# Antibody Fv design against PBS lyase

A tryptophan at the end of a helix marked the middle of this site on PBS lyase from Calothrix sp. 336/3. Around it lay the target's N-terminal loop, an acidic turn and a partly hydrophobic helical face. The structures and outcomes below came from computation and remain unverified by experiment.

Target sequence: MALSNESDENLSRRAIQSKEDAMEAWQKWLSWGENDKVGAALIDKIASFGLGDPEIIEFLEGRTTSGIPMIRLAASDALTRLAAQGDVLAIAASQRCQKHHRL

Starting Fv: VH: EVQLQQSGTVLARPGASVKMSCKASGYTFGDYNIHWVKQRPGQGLEWIGTIGMGFPLTSYNQKFKGKAKLTAVTSASTAYMEVSSLTNEDSAVYYCTRRQQRNGVLRVYWGQGTSVTVSS VL: DVLMTQTPLSLPVSLGDQASISCRSSQSLLDDDGDNSLEWYLQKPGQSPKLLIYKASNRNSGVPDRFSGSGSGTDFTLKISRVEAEDLGVYYCFQSKENPTFGGGTKLEIK

Predicted complex (target, then binder):
């Protein structure tokens, strides 16, 4: 897997056809990206492959404690949507995130 | 006050493996990749690979595929690199590094390095 | 892989001299935004590398203005207008346009 520098604009326009494509774009954004809106959009793209995928659910749960507000919110929203679709792992992850975020 | 604290010096025998650590503090560990860099005594820098957090997505320099294995434990804010089948060519200082690019400004943080000596 | 060739390998100077270090890449380092994915690092003995210049010409915070980077595409130069003792060490160029690679290094040392 190549780790080439790719602009935020190109990452946001990338044709993402698989889980692997989405995760490659995410790794490039983590390495070189500057625009948090692009990062959040990549979270949504990754989540679109997440129904029934424990690895994506775990990834999204990890992003709910991001220090980057747009990433944190996108991850929480994605888990809520997957939970609403009946994904058992997303339901459990969403419940854990609610407990951690209680003051 | 981002810090990357690496594990201590390793003396190893040929054929063994070593697993070294890079503990991060001062930021949310999963927000940035960890890159690993090798430097043999008196020589230049080589990129080994990069690990993304929370999902085992790794990119390796082809030279190090099968030699190095990158992992991470998010709950411990720690990245690991295991170097296997050690030879004298693996004697080096190994660095972990993290990059942050925001608003056109780049910041790069380096660990202090882990020295590995493989005695024949 | 992108090959990064630095010259010279060793650069002996007197304090106060100007120093010039060249880095050539085997392919263009311009990214999609028109920025060069090229950095310069200084490594002093026993220390981790430290970022001096990014995007070919941007000085990192705290780097004195006697350091300047220039070039685009495949040919890049780091200049130090007046070498001081704290500038001695090994300089590396680094590219991230493709899988990251470093130049071979240039040792800046006293004559």
């Amino acid at each position: 897997m190549a780790l080439s520098n790719e602009s935020d604009e190109n990452l946001s326009r990338r044709a993402i056809q698989s889980k692997e494509d989405a995760m490659e774009a995410w790794q490039k954004w983590l390495s070189w990206g500057e625009n948090d809106k692009v990062g959040a959009a990549l979270i949504d793209k990754i989540a679109s492959f997440g129904l029934g995928d424990p690895e994506i659910i775990e990834f999204l749960e990890g992003r709910t404690t991001s220090g980057i507000p747009m990433i944190r919110l996108a991850a929480s929203d994605a888990l809520t949507r997957l939970a609403a679709q009946g994904d058992v792992l997303a339901i459990a992850a969403s419940q854990r995130c609610q407990k951690h975020h209680r003051l | 006050e981002v810090q990357l604290q690496q594990s201590g010096t390793v003396l190893a025998r040929p054929g063994a493996s070593v697993k070294m650590s890079c503990k991060a503090s001062g930021y949310t560990f999963g927000d940035y990749n960890i890159h690993w860099v090798k430097q043999r005594p008196g020589q230049g820098l080589e990129w080994i690979g990069t690990i993304g957090m929370g999902f085992p997505l790794t990119s390796y320099n082809q030279k190090f595929k099968g030699k190095a294995k990158l992992t991470a434990v998010t709950s411990a804010s720690t990245a690991y690199m295991e170097v296997s089948s050690l030879t004298n060519e693996d004697s080096a200082v190994y660095y972990c590094t993290r990059r942050q690019q925001r608003n056109g400004v780049l910041r790069v943080y380096w660990g202090q390095g882990t020295s590995v000596t493989v005695s024949s | 892989d992108v090959l990064m060739t630095q010259t010279p390998l060793s650069l002996p100077v007197s304090l106060g001299d100007q120093a010039s270090i060249s880095c050539r890449s085997s392919q263009s380092l311009l990214d999609d935004d028109g920025d060069n994915s090229l950095e310069w690092y200084l490594q002093k003995p026993g220390q981790s590398p430290k970022l001096l210049i990014y995007k070919a010409s941007n000085r990192n915070s705290g780097v004195p203005d006697r350091f300047s980077g220039s070039g685009s595409g495949t040919d890049f130069t780091l200049k130090i207008s007046r070498v001081e003792a704290e500038d001695l060490g090994v300089y590396y160029c680094f590219q991230s346009k493709e899988n990251p690679t470093f130049g071979g290094g240039t040792k800046l040392e006293i004559k």

Binder residues are marked HC (heavy chain) or LC (light chain), and unmarked residues belong to the target. Numbering runs sequentially along each chain. Each variant was built on and compared with the current lead, initially the starting Fv.

## 1. LC N99Y and LC P100V

In CDR-L3, LC N99 lay against A2 and hydrogen-bonded to the L3 backbone, while LC P100 grazed L3. With both substitutions adopted, the target was predicted to be held about equally tightly, and the lead stood. The tyrosine met M1 and the valine met W32, but HC S59 lost its bond to M1. New packing may have offset lost hydrogen bonds.

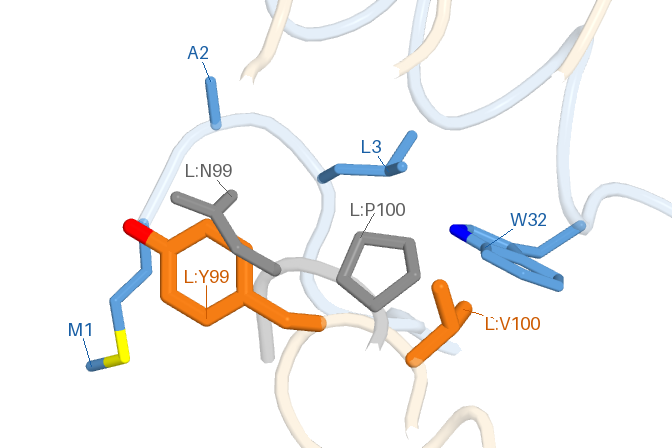
LC N99Y and LC P100V beside M1, A2, L3 and W32, with old side chains gray, new ones orange and target residues blue. Dashes in these pictures mark polar contacts in a single prediction; the text follows the consensus of the predictions, so the two can differ.

## 2. HC N33V and LC S37Y

HC N33 in CDR-H1 touched L30 and hydrogen-bonded to S31 and the Q27 backbone. LC S37 in CDR-L1 bonded to N5. With this pair, predicted affinity increased, and the variant became the current lead. The valine rested on L30 and S31, the tyrosine covered N5 and E6 and bonded to the S7 backbone, and HC H35 reached W32. Closer packing at either position could explain the gain.

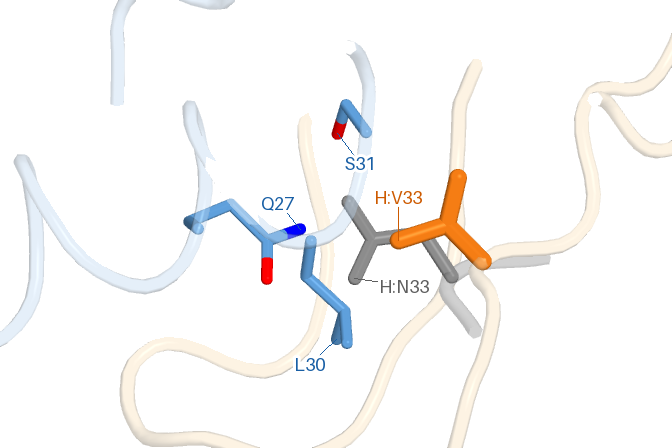
HC N33V with Q27, L30 and S31.

## 3. HC V33N and HC F55G

HC V33 sat on L30 and S31, and HC F55 in CDR-H2 contacted K19, M23, E55, I56 and F59. Carrying these substitutions, the binder was expected to attach less firmly, so neither was kept. The asparagine recovered its hydrogen bonds, but the glycine made no lasting contact and HC H35 left W32. Uncovering the hydrophobic M23/F59 patch was probably part of the cost.

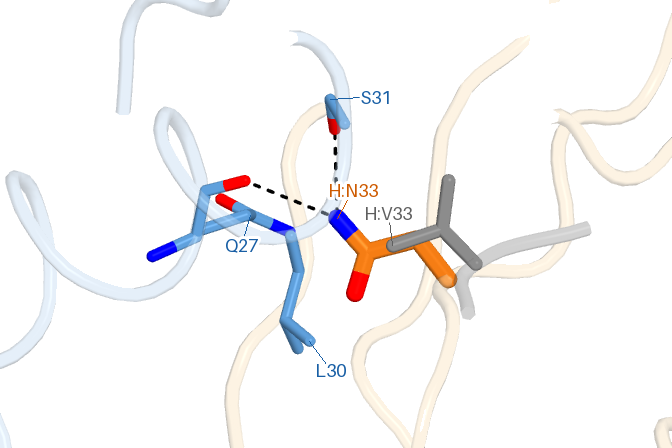
HC V33N with Q27, L30 and S31.

## 4. LC Y37S and LC N99G

LC Y37 spanned N5 to S7, and LC N99 bonded to the L3 backbone. The pair was annotated as affinity-reducing in the model and was dropped. Both smaller residues only skimmed the N-terminal loop, suggesting that it needed side chains long enough to reach it. LC D35 also came near the like-charged E34.

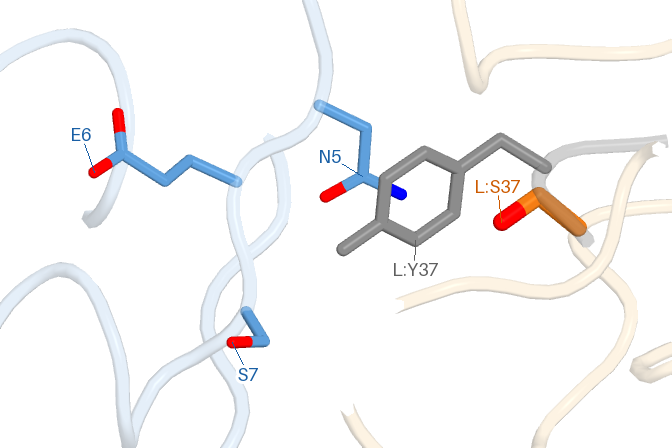
LC Y37S with N5, E6 and S7.

## 5. HC Y32H and HC S59D

HC Y32 in CDR-H1 brushed L30, and HC S59 in CDR-H2 bonded to the M1 backbone. As modelled, this was a large loss for binding, and the lead was unchanged. The histidine still only brushed L30, while the aspartate lay against M1 and L3, probably poor surroundings for a charge. HC D31 also lost its hold on S66.

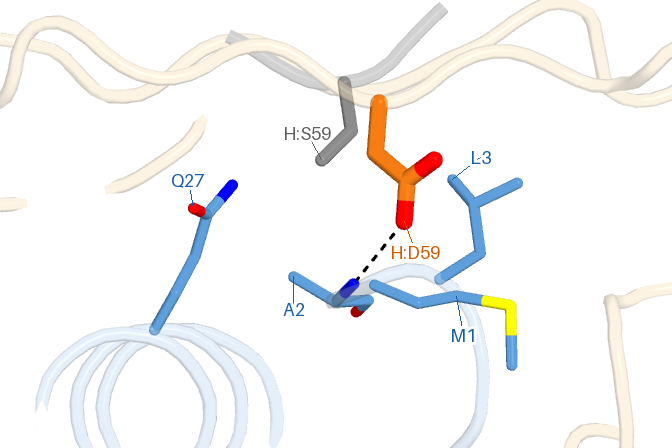
HC S59D with M1, A2, L3 and Q27.

## 6. HC T50D and HC R99F

HC T50 in CDR-H2 rested on L3, and HC R99 in CDR-H3 on W32. Were these adopted, the target would be held far more weakly, according to the prediction, so both were discarded. The phenylalanine still met W32, and the aspartate traded L3 for a hydrogen bond to Q27. Burying a carboxylate, or losing an arginine's favorable interaction with an aromatic ring, may have been responsible.

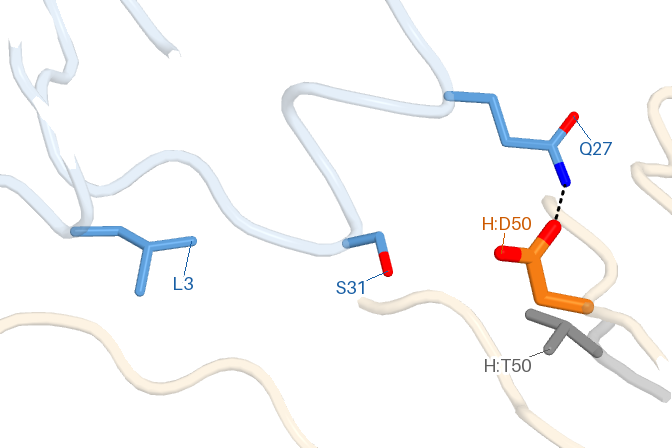
HC T50D with L3, Q27 and S31.

## 7. HC G54R and LC D32P

HC G54 in CDR-H2 made only glancing contact with F59, as did LC D32 in CDR-L1 with N10. Computed affinity decreased sharply with these changes, and the lead stood. The arginine formed a salt bridge with E58 and the proline stayed marginal, while the bonds from HC T28 to G67 and LC N99 to L3 disappeared. Either substitution might have strained its loop.

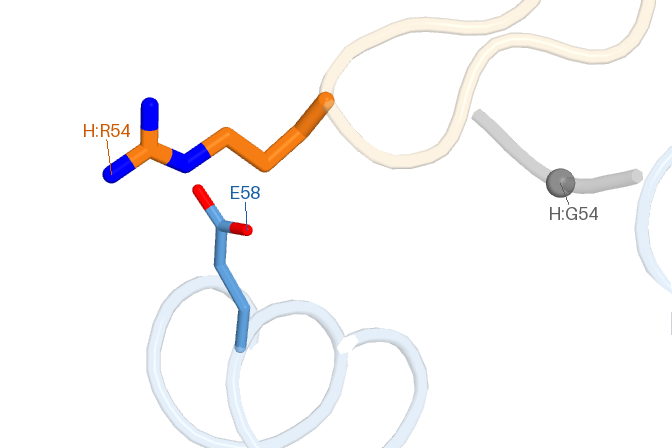
HC G54R with E58, the old binder laid onto the new pose.

## 8. HC G54H and HC L106K

HC G54 grazed F59, and HC L106 in CDR-H3 had no consistent contact. Carrying both, the binder was predicted to attach far more firmly, making this the current lead. The histidine touched G62 and bonded to R63, and the lysine formed a salt bridge with E34. HC Q101 gave up its bond to E34 and engaged W32 and the S31 backbone. Extra positive charge plausibly suited this acidic turn, though neither substitution was tested alone.

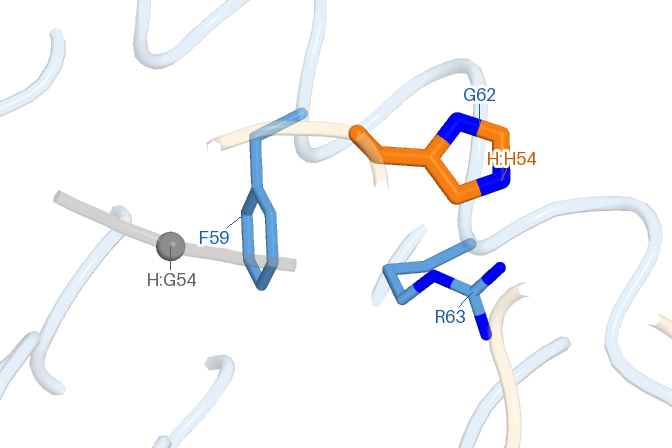
HC G54H with F59, G62 and R63, the old binder laid onto the new pose.

## 9. HC F55L and LC Y37F

HC F55 covered M23, E55 and F59, while LC Y37 lay on N5 and bonded to the S7 backbone. The model's annotation was roughly affinity-neutral, and the lead was retained. The leucine covered the same residues, and the phenylalanine kept N5 without the S7 bond. Bulk seemed to matter more than exact identity, although new bonds from HC N103 to E34 and D36 may have masked a cost.

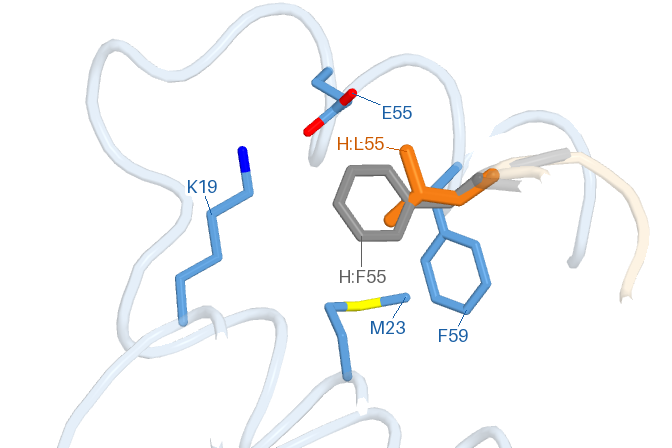
HC F55L with K19, M23, E55 and F59.

## 10. HC G30T and HC Q101R

HC G30 in CDR-H1 lightly touched L30 and R63. HC Q101 in CDR-H3 lay on W32 and bonded to the backbone of L30, S31 and G33. The calculation read as a loss for binding, and the pair was set aside. The threonine bonded to R63. The arginine spread over W29, L30, G33 and E34 but left W32, and apparently displaced HC R102 from W29 and L30.

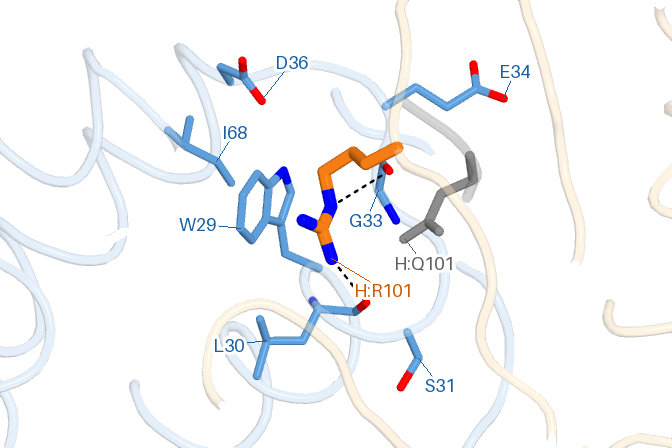
HC Q101R with W29 through E34, D36 and I68.

## 11. HC H54G and HC P56G

HC H54 contacted G62 and R63, while HC P56 had no stable partner. With these adopted, the target was expected to be held more tightly, and the variant became the current lead. Neither glycine contributed much directly, but HC F55 between them reached W26 and I46, and HC T28 regained the G67 backbone. A more flexible loop may have let the ring settle deeper. Since the histidine proved dispensable, HC K106 looked the likelier source of the gain in variant 8.

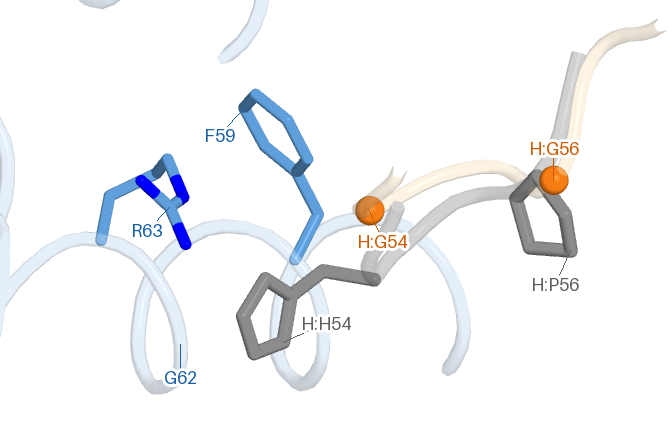
HC H54G and HC P56G with F59, G62 and R63.

## 12. HC V33I and LC D33T

HC V33 sat on L30 and S31. LC D33 in CDR-L1 bonded to S7 but lay near the like-charged E9. With this combination, predicted affinity decreased, and the lead stood. The isoleucine moved from L30 toward Q27, and the threonine barely reached S7 or E9. A poorer fit on the helix or the lost S7 bond may have outweighed any relief from repulsion.

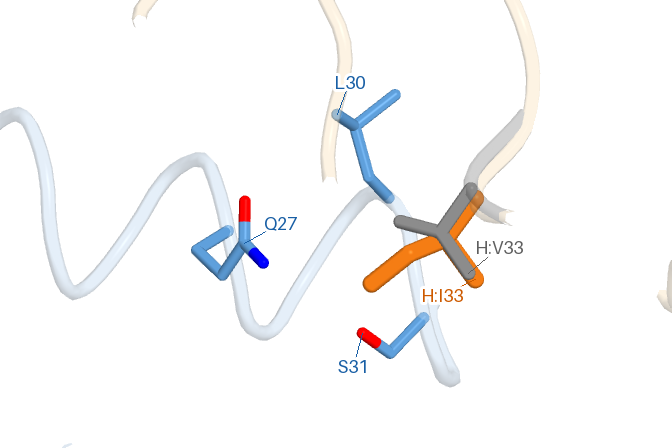
HC V33I with Q27, L30 and S31.

## 13. HC V33N and LC D33N

The same positions were changed again, HC V33 on L30 and S31 and LC D33 beside S7 and E9. Carrying both asparagines, the binder attached less firmly in the model, so neither was kept. LC N33 preserved the S7 bond without the charge. HC N33 bonded to Q27 and S31, but HC H35 again left W32, hinting that valine supported packing there.

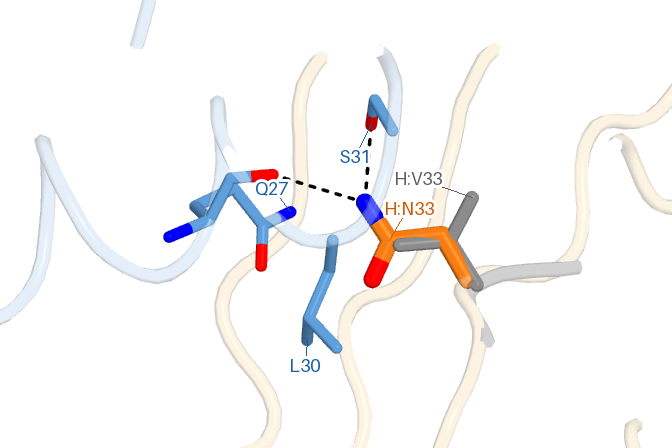
HC V33N with Q27, L30 and S31.

## 14. HC Y32H and LC D32H

HC Y32 and LC D32 only skirted L30 and N10, respectively. The predicted annotation was strongly affinity-reducing, and the variant was dropped. LC H32 bonded to E9, HC H32 lost contact, and the Fv shifted, pulling HC T28 and HC D31 off S66. HC Y32H had also accompanied a large predicted loss in variant 5, so the tyrosine may have braced CDR-H1.

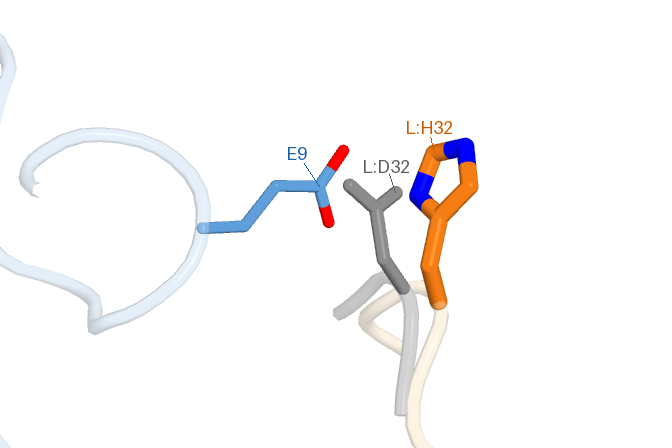
LC D32H with E9, the old binder laid onto the new pose.

## 15. HC S59L and HC Q101N

HC S59 bonded to the M1 backbone. HC Q101 bonded to the S31 and G33 backbone and lay against W32 and E34. On the model's reading, this was a loss for binding, and the lead remained. The leucine packed against M1 and L3, but the bonds to M1 from this position and HC T58 vanished. The asparagine bonded to the W32 backbone and touched E34, perhaps too short to reproduce the glutamine's fit.

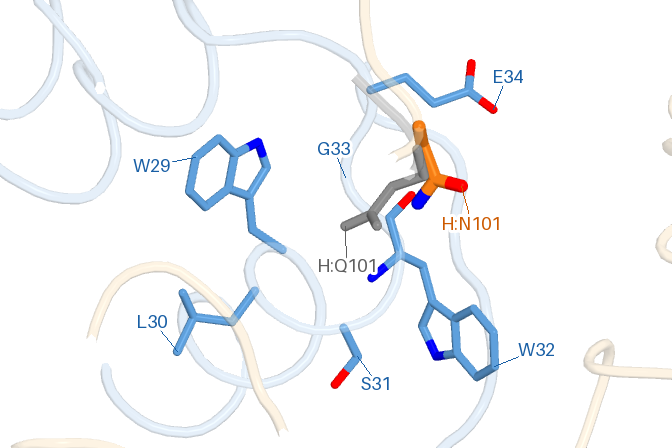
HC Q101N with W29 through E34.

## 16. HC V33N and HC Q101R

HC V33 rested on L30 and S31, and HC Q101 engaged S31 through E34. With both replaced, the target was predicted to be held far more weakly, and the pair was discarded. The asparagine made its usual bonds, while the arginine left W32 and took over the W29 backbone from HC R102. As in variant 10, the neighboring arginines seemed to compete.

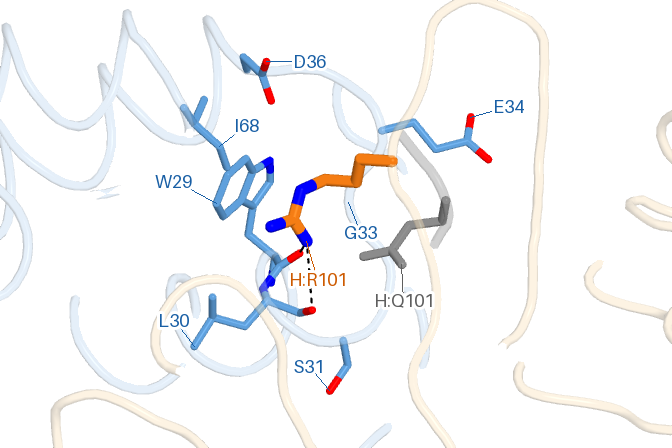
HC Q101R with W29 through E34, D36 and I68.

## 17. HC D31M and HC G54I

HC D31 in CDR-H1 formed a salt bridge with R63, bonded to S66 and the G67 backbone, and touched I68. HC G54 grazed F59. With these substitutions, expected affinity fell steeply, and the lead stood. The methionine kept only packing on S66, the isoleucine added little, and the Fv shifted, with HC F55 leaving W26. Losing the aspartate's polar network was a likely cause, though bulk beside HC F55 may have contributed.

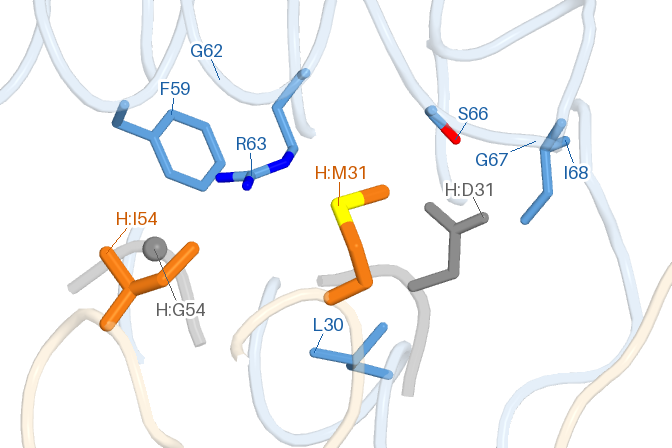
HC D31M and HC G54I with L30, F59, G62, R63 and S66 through I68.

## The best design

Variant 11 was the best overall, carrying HC N33V, HC P56G, HC L106K and LC S37Y. It was predicted to bind far better than the starting Fv, with a confidently modelled interface.

Final Fv: VH: EVQLQQSGTVLARPGASVKMSCKASGYTFGDYVIHWVKQRPGQGLEWIGTIGMGFGLTSYNQKFKGKAKLTAVTSASTAYMEVSSLTNEDSAVYYCTRRQQRNGVKRVYWGQGTSVTVSS VL: DVLMTQTPLSLPVSLGDQASISCRSSQSLLDDDGDNYLEWYLQKPGQSPKLLIYKASNRNSGVPDRFSGSGSGTDFTLKISRVEAEDLGVYYCFQSKENPTFGGGTKLEIK

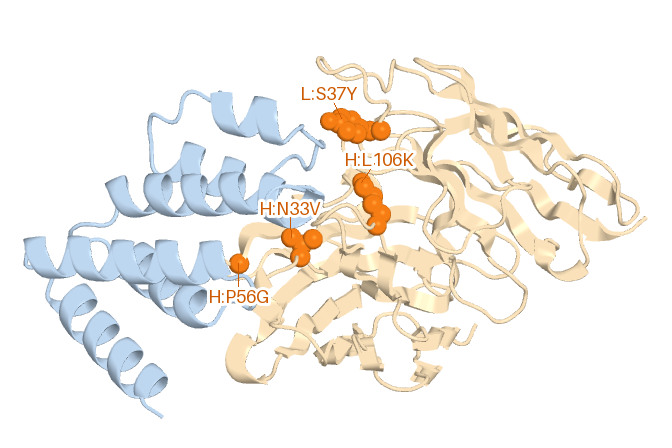
The whole final complex, with the target pale blue, the binder pale orange and side chains that differ from the start as orange spheres.

## What the target wanted from a binder

Because substitutions came in pairs, preferences at single positions were inferences. Around W32, the predictions favored valine at HC 33 and glutamine at HC 101, with HC H35 and HC R99 against the ring. HC R102 held the nearby backbone, and HC K106 and LC K55 paired with E34.

The M23/F59 patch suited a sizeable hydrophobic residue at HC 55, best flanked by glycines, and R63 and the S66 loop suited aspartate at HC 31. Along the N-terminal loop, the predictions favored an aromatic at LC 37, a hydrogen-bonding side chain such as serine at HC 59, and uncharged packing against L3.

They argued against aspartate at HC 50 or HC 59, histidine at HC 32, asparagine or isoleucine at HC 33, and arginine or asparagine at HC 101. A new salt bridge or hydrogen bond often failed to raise predicted affinity when established contacts were lost with it.